Biochemist: What surface does this nanobody cover on its target, a hemerythrin-like domain-containing protein from Peptoclostridium?

The target is: MLIWKDSYSVGVEAIDKQHKVLFEIGNDIASAMKSDKDDKYDDIMYMLEELIDYTEYHFSFEEEMLEKNGLPLSDKHLEQHRFFIDKLTEKKSDEIDESQGETLNELFGFVTDWIVTHILSTDKEYQAPLNGKGVF

The starting nanobody is: QVQLVETGGGLVQPGGSLRLSCTASGFTLSSYLVTWYRQAPGKQRELVAVISRRGRFINYTDSVRGRFTISRDNTKNMVYLQMNSLKPEDTAVYYCNVIRLKSWGQGTQVTVSS

Computed backbone of the complex, before any changes:
């Protein structure tokens, strides 16, 4: 389970709200994985699609905010975004079902680790520059 | 093949209302998160509102929160932007977009003028 902590804030309200939505979707996936429902894998695949959609929206929002404030979006940041989307798309296409529960757990571990790492390293780097431009 | 069409723009007085519509051909819009953007003359395009596939996640830029409402009717394959209490600073071309498909419409002009 992803538990939001105040230390995860990047000091920009709009970004923090989006990070919380990413946590919410991730936690929905975690809850569905613990379910004994017959259709849980279909539900989980749908939730991964929602995560991909929202992540791409979130990346677009960050890029726009940085551009409007004259702040560079590094090649590293773009590569991290591309890597995450590519990895999610690759794993979704691997035809996950109940016989592949271990593969799904590995994918979820990747998702949760990436979300927290992205917040704590990459997005945190923009807190001081954005706050310096008056963006909170 | 893939096409988004915005309609519902026009000239309106400050305080007035407009309802924009986004329709799709060549794909099922209900399968995607949809965003509305706007671009005023001489300014960069900005995000206005977002709605997820089933409407579970909705957000707005601060300047429109409380005045604009994004919604969708997946049985009609449509997304809407209800714009109330319009201000001159809302004057722009409004576009709907599906980020995952990199698909944009041609836009609809909204002009708020006294």
């Amino acid at each position: 389970m992803l538990i939001w902590k105040d230390s995860y804030s990047v000091g920009v309200e709009a970004i923090d709200k989006q990070h919380k939505v990413l946590f919410e979707i991730g936690n929905d996936i975690a809850s569905a994985m613990k379910s004994d429902k017959d259709d849980k894998y279909d539900d989980i695949m749908y939730m991964l699609e929602e995560l991909i959609d929202y992540t791409e929206y979130h990346f677009s929002f960050e890029e726009e905010m940085l551009e409007k404030n004259g702040l560079p979006l590094s090649d590293k940041h773009l590569e991290q975004h591309r890597f995450f989307i590519d990895k999610l798309t690759e794993k979704k296409s691997d035809e996950i079902d109940e016989s592949q529960g271990e593969t799904l757990n590995e994918l979820f571990g990747f998702v949760t680790d990436w979300i927290v790492t992205h917040i704590l390293s990459t997005d945190k780097e923009y807190q001081a520059p954005l706050n310096g431009k008056g963006v909170f | 093949q893939v096409q988004l069409v915005e309609t519902g723009g026009g000239l309106v007085q400050p305080g007035g209302s407009l309802r924009l519509s986004c329709t799709a051909s060549g794909f099922t819009l209900s399968s995607y998160l949809v965003t509305w953007y706007r671009q005023a003359p001489g300014k960069q395009r900005e995000l206005v509102a977002v709605i997820s596939r089933r409407g579970r996640f909705i957000n707005y830029t601060d300047s429109v929160r409380g005045r604009f409402t994004i919604s969708r009717d997946n049985t009609k394959n449509m997304v809407y932007l209800q714009m109330n209490s319009l201000k001159p600073e809302d004057t722009a071309v409004y576009y709907c977009n599906v980020i995952r498909l990199k698909s944009w419409g041609q836009g609809t002009q909204v002009t708020v003028s006294s």

Structural biologist: A helical face mixing acidic side chains with tyrosines and other hydrophobic residues. All structures and outcomes here are computed predictions, with no binding measured. Numbering is sequential along each chain, not by an antibody scheme. Each round alters the parent, the best nanobody so far.

Biochemist: The first substitution is threonine 35 to methionine, in CDR1.

Structural biologist: Thr35 only grazes the target's Tyr57. The calculation disfavors the change. Met35 brushes target Ser60, while the binder's Arg100 loses its salt bridge to target Glu49. Despite gains elsewhere, the extra bulk may unsettle the fit.

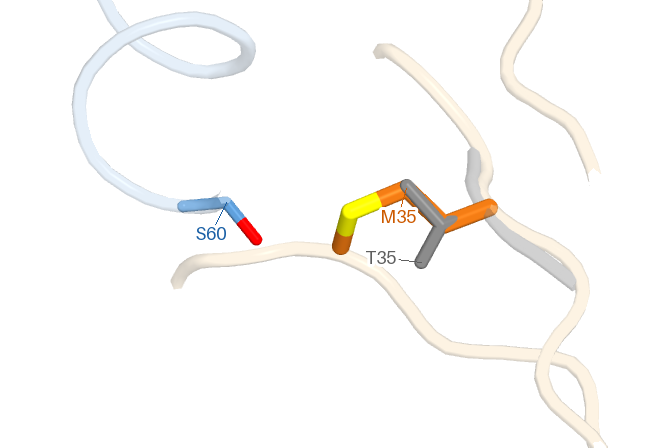
Threonine 35 to methionine near target Ser60, with the old side chain gray, the new orange and the target blue. Throughout, dashed lines are the polar contacts of just the one model drawn; the text follows the consensus of the predictions, so the two can differ.

Biochemist: And serine 31 to threonine, also in CDR1?

Structural biologist: Ser31 hardly reaches the target's Asp53. The score is about level. Thr31 is equally peripheral, so its added methyl probably has little to touch.

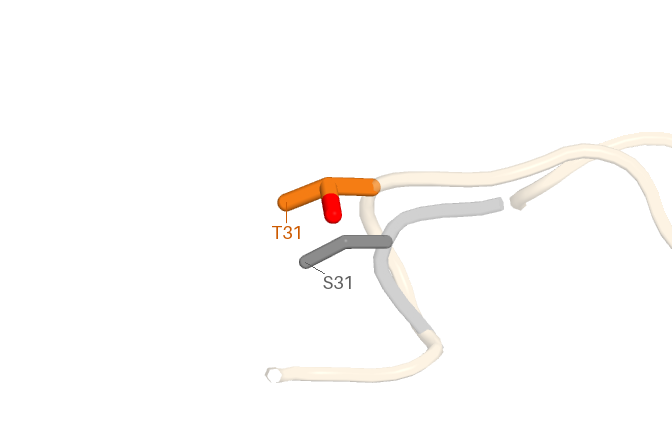
Serine 31 to threonine, with no target residue close enough to draw.

Biochemist: What about leucine 33 to asparagine with arginine 100 to lysine?

Structural biologist: Leu33 rests against target Asp53, Tyr54 and Tyr57, its backbone hydrogen-bonding to Asp53. Arg100, in CDR3, forms salt bridges with target Glu49 and Asp53 and touches Ile52 and Glu56. The pair is strongly disfavored. No reliable binding pose emerges; lost hydrophobic packing or altered salt bridges could be responsible.

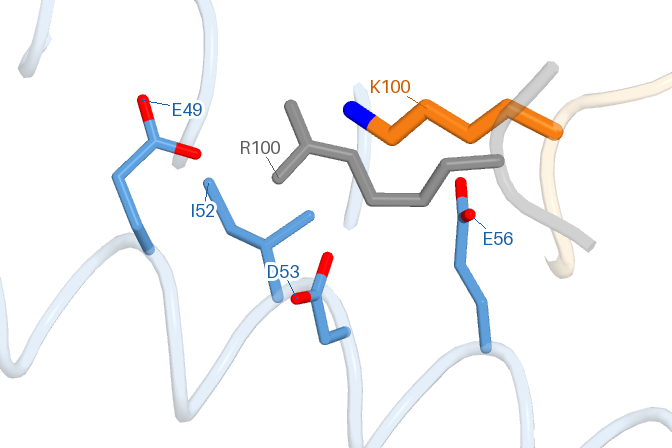
Arginine 100 to lysine, overlaid on the parent's pose by target Glu49, Ile52, Asp53 and Glu56.

Biochemist: Arginine 54 to valine, in CDR2?

Structural biologist: Arg54 lies against the target's Tyr46 and hydrogen-bonds to it. Valine is superior by the score and enters the parent. It scarcely touches Tyr46, so the contacts don't explain the gain.

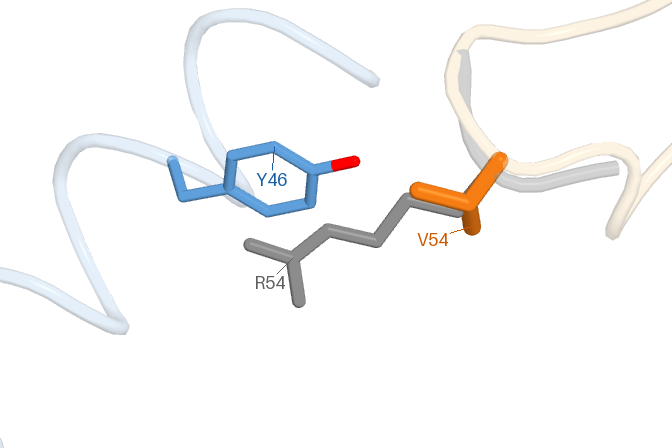
Arginine 54 to valine beside target Tyr46.

Biochemist: How does tyrosine 32 to aspartate fare?

Structural biologist: Tyr32 makes only glancing contact with target Asp53. The variant is far inferior by the score, and its placement is uncertain. Perhaps the ring supports CDR1, or the acidic surface repels a carboxylate here.

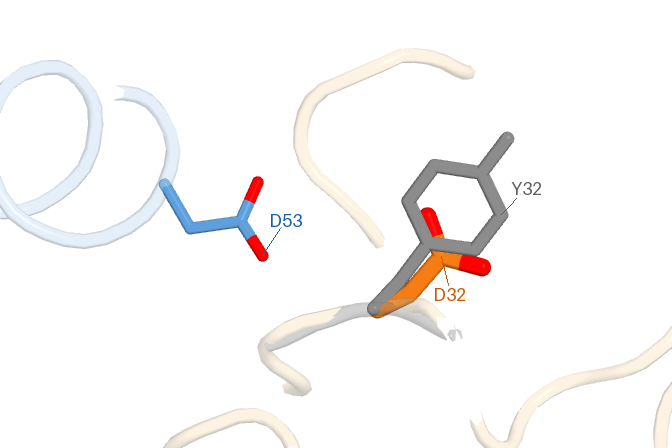
Tyrosine 32 to aspartate, overlaid on the parent's pose near target Asp53.

Biochemist: Valine 50 to leucine?

Structural biologist: Val50, in CDR2, leans on the target's Tyr57. The calculation heavily disfavors leucine and finds no dependable pose. Its branch, farther from the backbone, may fit poorly against the ring.

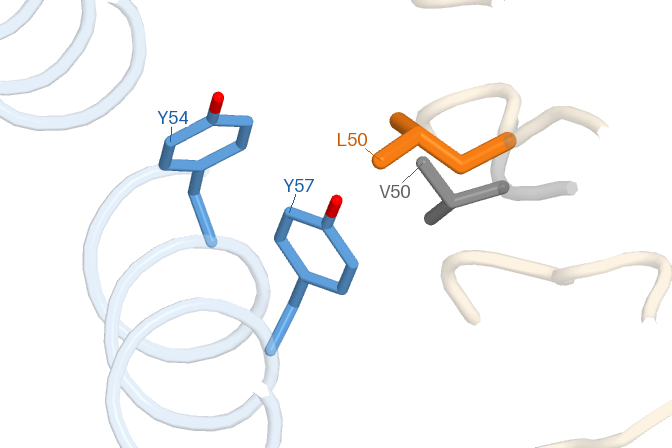
Valine 50 to leucine by target Tyr54 and Tyr57.

Biochemist: Take phenylalanine 57 to leucine with arginine 100 to tyrosine.

Structural biologist: The binder's Phe57, in CDR2, covers target Val21, Glu24, Ile25, Glu50 and Tyr54. Arg100 pairs with target Glu49 and Asp53 and touches Ile52. This combination is much inferior by the score, with no trustworthy pose. It removes both a broad ring and a positive charge, and either might matter.

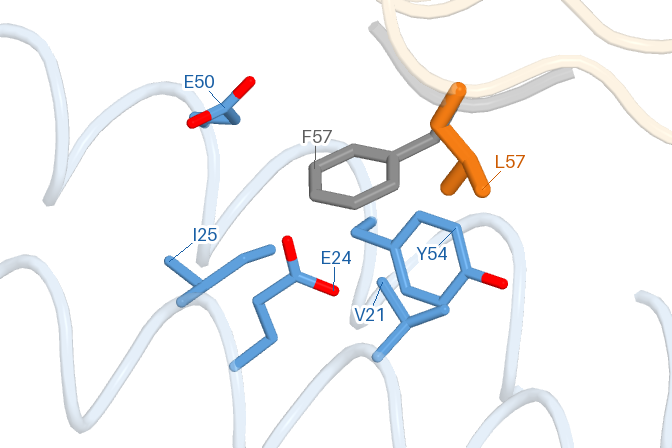
Phenylalanine 57 to leucine, overlaid on the parent's pose by target Val21, Ile25 and Tyr54.

Biochemist: And phenylalanine 57 to lysine with arginine 100 to histidine?

Structural biologist: The same contacts are at stake. The calculation strongly disfavors this pair too, leaving the pose unresolved. Lysine probably suits the hydrophobic patch poorly, and histidine is short and mostly neutral, but their effects cannot be separated.

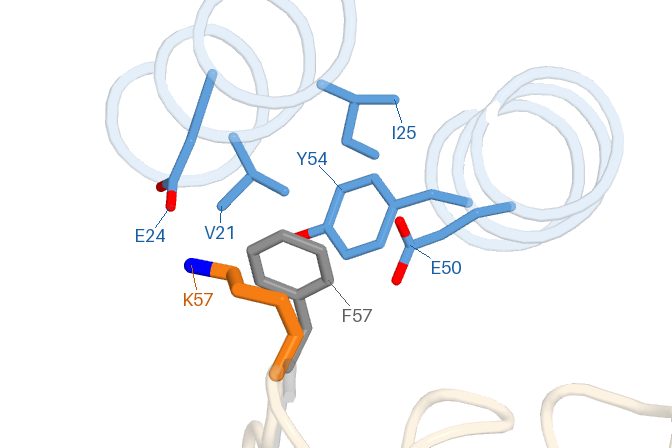
Phenylalanine 57 to lysine, overlaid on the parent's pose by target Val21, Ile25 and Tyr54.

Biochemist: Serine 31 to aspartate with arginine 53 to glutamine?

Structural biologist: Ser31 skims target Asp53. The binder's Arg53, in CDR2, touches target Tyr46 and Glu49 and forms salt bridges with Glu49 and Asp53. The calculation favors the pair, and both carry forward. Asp31 stays marginal, while Gln53 meets target Glu50 and hydrogen-bonds to Asp53. Framework Gln44 gains a hydrogen bond to target Glu67. Neutral hydrogen bonding seems sufficient at binder position 53, though neither substitution can take sole credit.

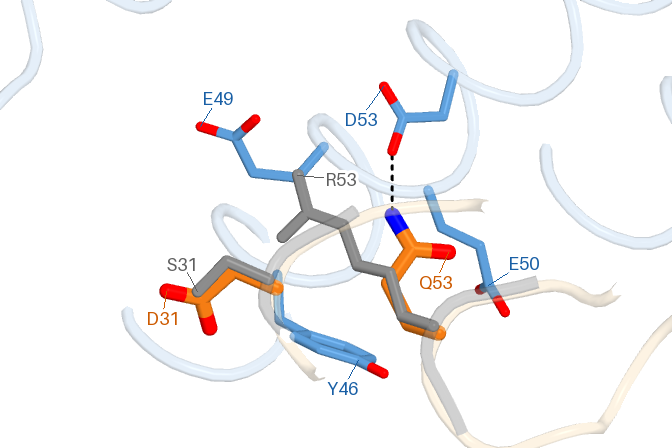
Arginine 53 to glutamine and serine 31 to aspartate, with target Tyr46, Glu49, Glu50 and Asp53.

Biochemist: What does phenylalanine 57 to isoleucine do alone?

Structural biologist: The ring still spans target Val21, Glu24, Ile25, Glu50 and Tyr54. By the score, isoleucine is far inferior. It keeps the hydrophobic partners but loses both glutamates, and framework contacts rearrange around target Glu67 and Lys68. A broad, flat side chain appears to fill this patch better.

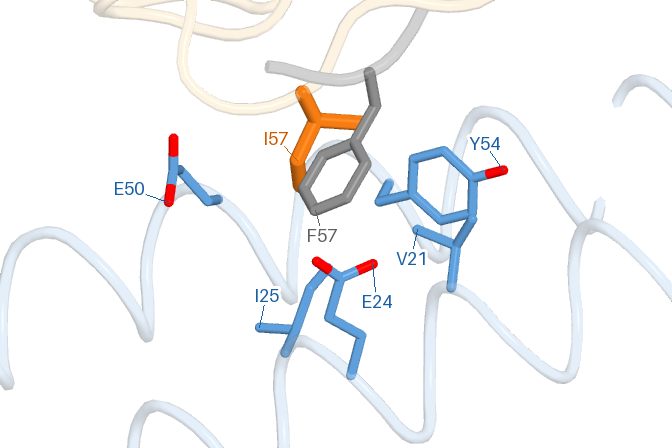
Phenylalanine 57 to isoleucine among target Val21, Glu24, Ile25, Glu50 and Tyr54.

Biochemist: Asparagine 59 to glycine, in CDR2?

Structural biologist: Asn59 just brushes the target's Tyr57. The calculation has no real preference, so the parent stays. Glycine makes no lasting contact, suggesting this side chain contributes little.

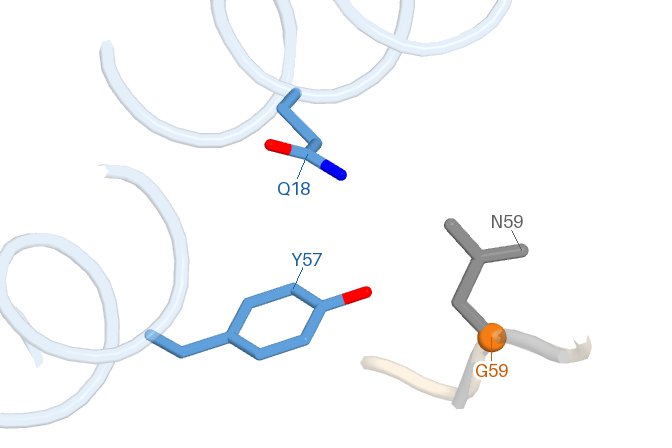
Asparagine 59 to glycine near target Gln18 and Tyr57.

Biochemist: Valine 50 to phenylalanine with phenylalanine 57 to tryptophan?

Structural biologist: Val50 contacts target Tyr57, and Phe57 occupies the patch around target Val21 and Ile25. Together they are sharply disfavored by the calculation, and no convincing pose results. Either larger ring might crowd the interface.

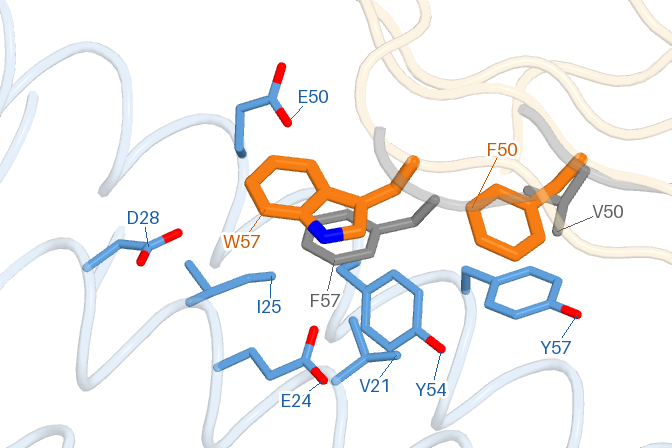
Valine 50 to phenylalanine and phenylalanine 57 to tryptophan, with target Val21, Ile25, Tyr54 and Tyr57.

Biochemist: Valine 50 to methionine?

Structural biologist: Valine's partner remains target Tyr57. Methionine is favored by the calculation and joins the parent. It reaches both Tyr54 and Tyr57 on the target. Its flexible, unbranched chain plausibly settles against the rings where leucine fits badly.

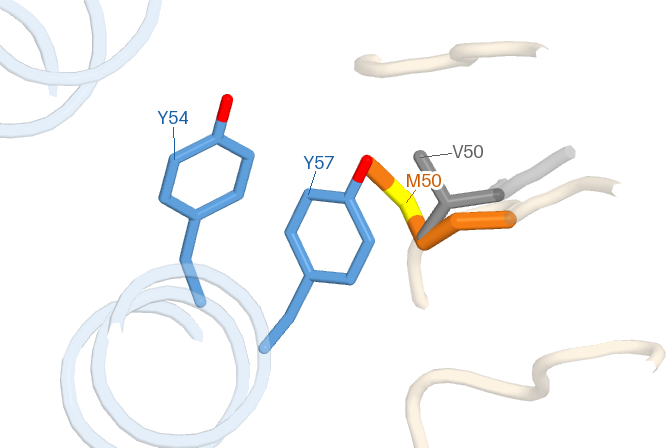
Valine 50 to methionine by target Tyr54 and Tyr57.

Biochemist: Asparagine 59 to aspartate?

Structural biologist: In this parent, Asn59 hydrogen-bonds to target Tyr57. The score barely moves, and asparagine stays. Asp59 forms a salt bridge with target Lys17 instead, while the binder's Phe57 loses contact with target Tyr54. Gains and losses may cancel.

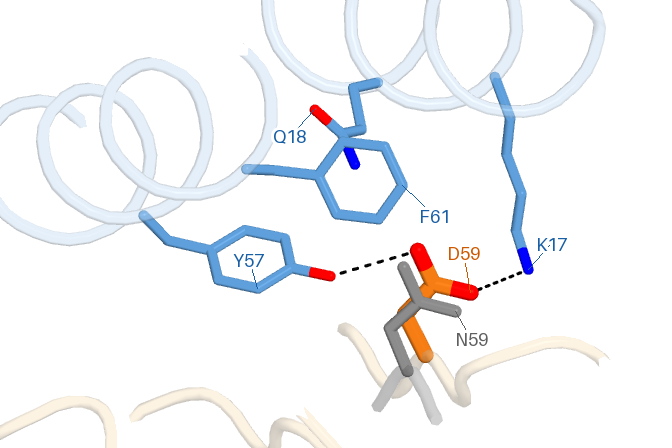
Asparagine 59 to aspartate with target Lys17, Gln18, Tyr57 and Phe61.

Biochemist: Leucine 33 to glutamine?

Structural biologist: Leu33 nestles against target Asp53, Tyr54 and Tyr57. Glutamine proves inferior by the score. It keeps the backbone hydrogen bond and adds bonds to the target backbone at Asp53 and Tyr54, but stops packing against both tyrosines. Polar contacts apparently cannot replace that hydrophobic cover.

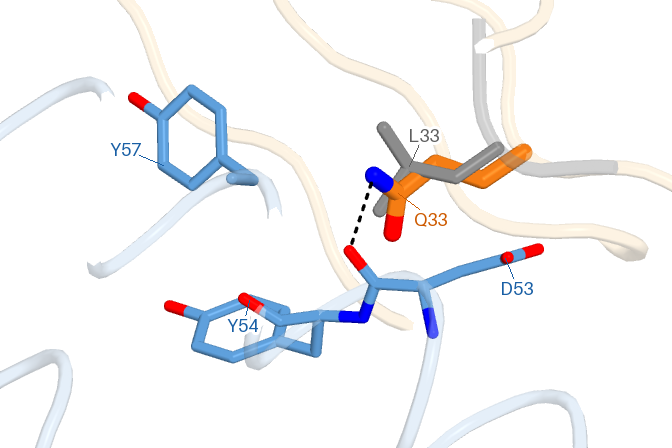
Leucine 33 to glutamine beside target Asp53, Tyr54 and Tyr57.

Biochemist: Isoleucine 99 to leucine, in CDR3?

Structural biologist: Ile99 sits against target Glu56 and Tyr57. The two are essentially tied by the score, so isoleucine remains. Leucine keeps both contacts, suggesting either shape fits.

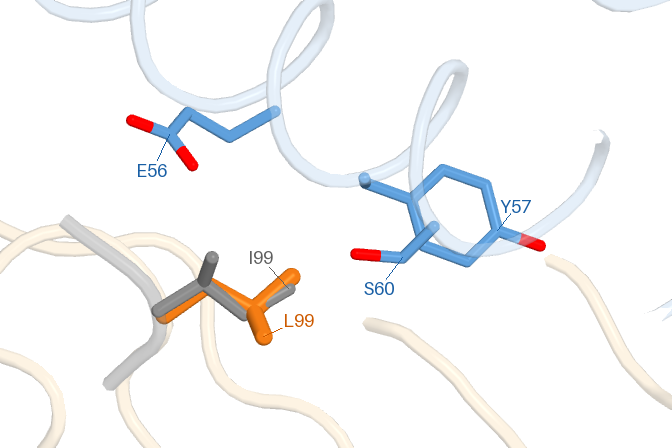
Isoleucine 99 to leucine near target Glu56, Tyr57 and Ser60.

Biochemist: Which design is best overall?

Structural biologist: The one carrying Asp31, Met50, Gln53 and Val54. It is far superior to the start by the score, with a confidently predicted interface.

Its sequence is: QVQLVETGGGLVQPGGSLRLSCTASGFTLSDYLVTWYRQAPGKQRELVAMISQVGRFINYTDSVRGRFTISRDNTKNMVYLQMNSLKPEDTAVYYCNVIRLKSWGQGTQVTVSS

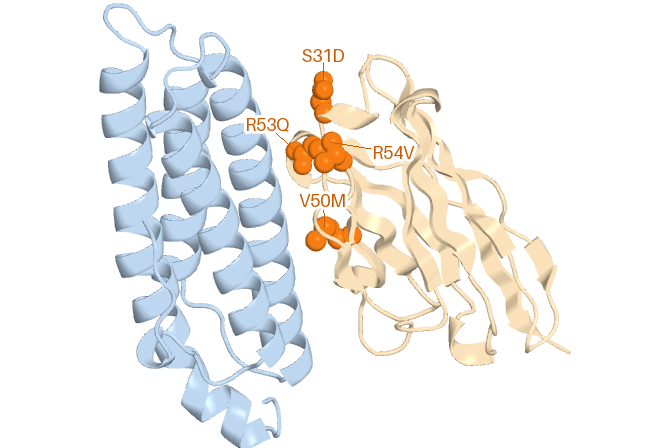
The final complex, target pale blue and binder pale orange, with substituted side chains as orange spheres.

Biochemist: So what does this target want from a binder?

Structural biologist: The predictions favor hydrophobic cover for its Tyr54 and Tyr57, supplied by the binder's Leu33, flexible Met50, Ile99 and framework Leu47, plus the binder's Phe57 ring over target Val21 and Ile25. Around that core, binder Arg56 pairs with target Glu24, Asp28 and Glu50, and Arg100 with Glu49 and Asp53, although neither arginine is changed alone. More positive charge is not automatically better: the favored design has neutral glutamine and valine at binder positions 53 and 54.

Binder positions 31 and 59 look tolerant. The predictions argue against polar residues at 33, aspartate at 32, methionine at 35, leucine at 50 and giving up phenylalanine at 57.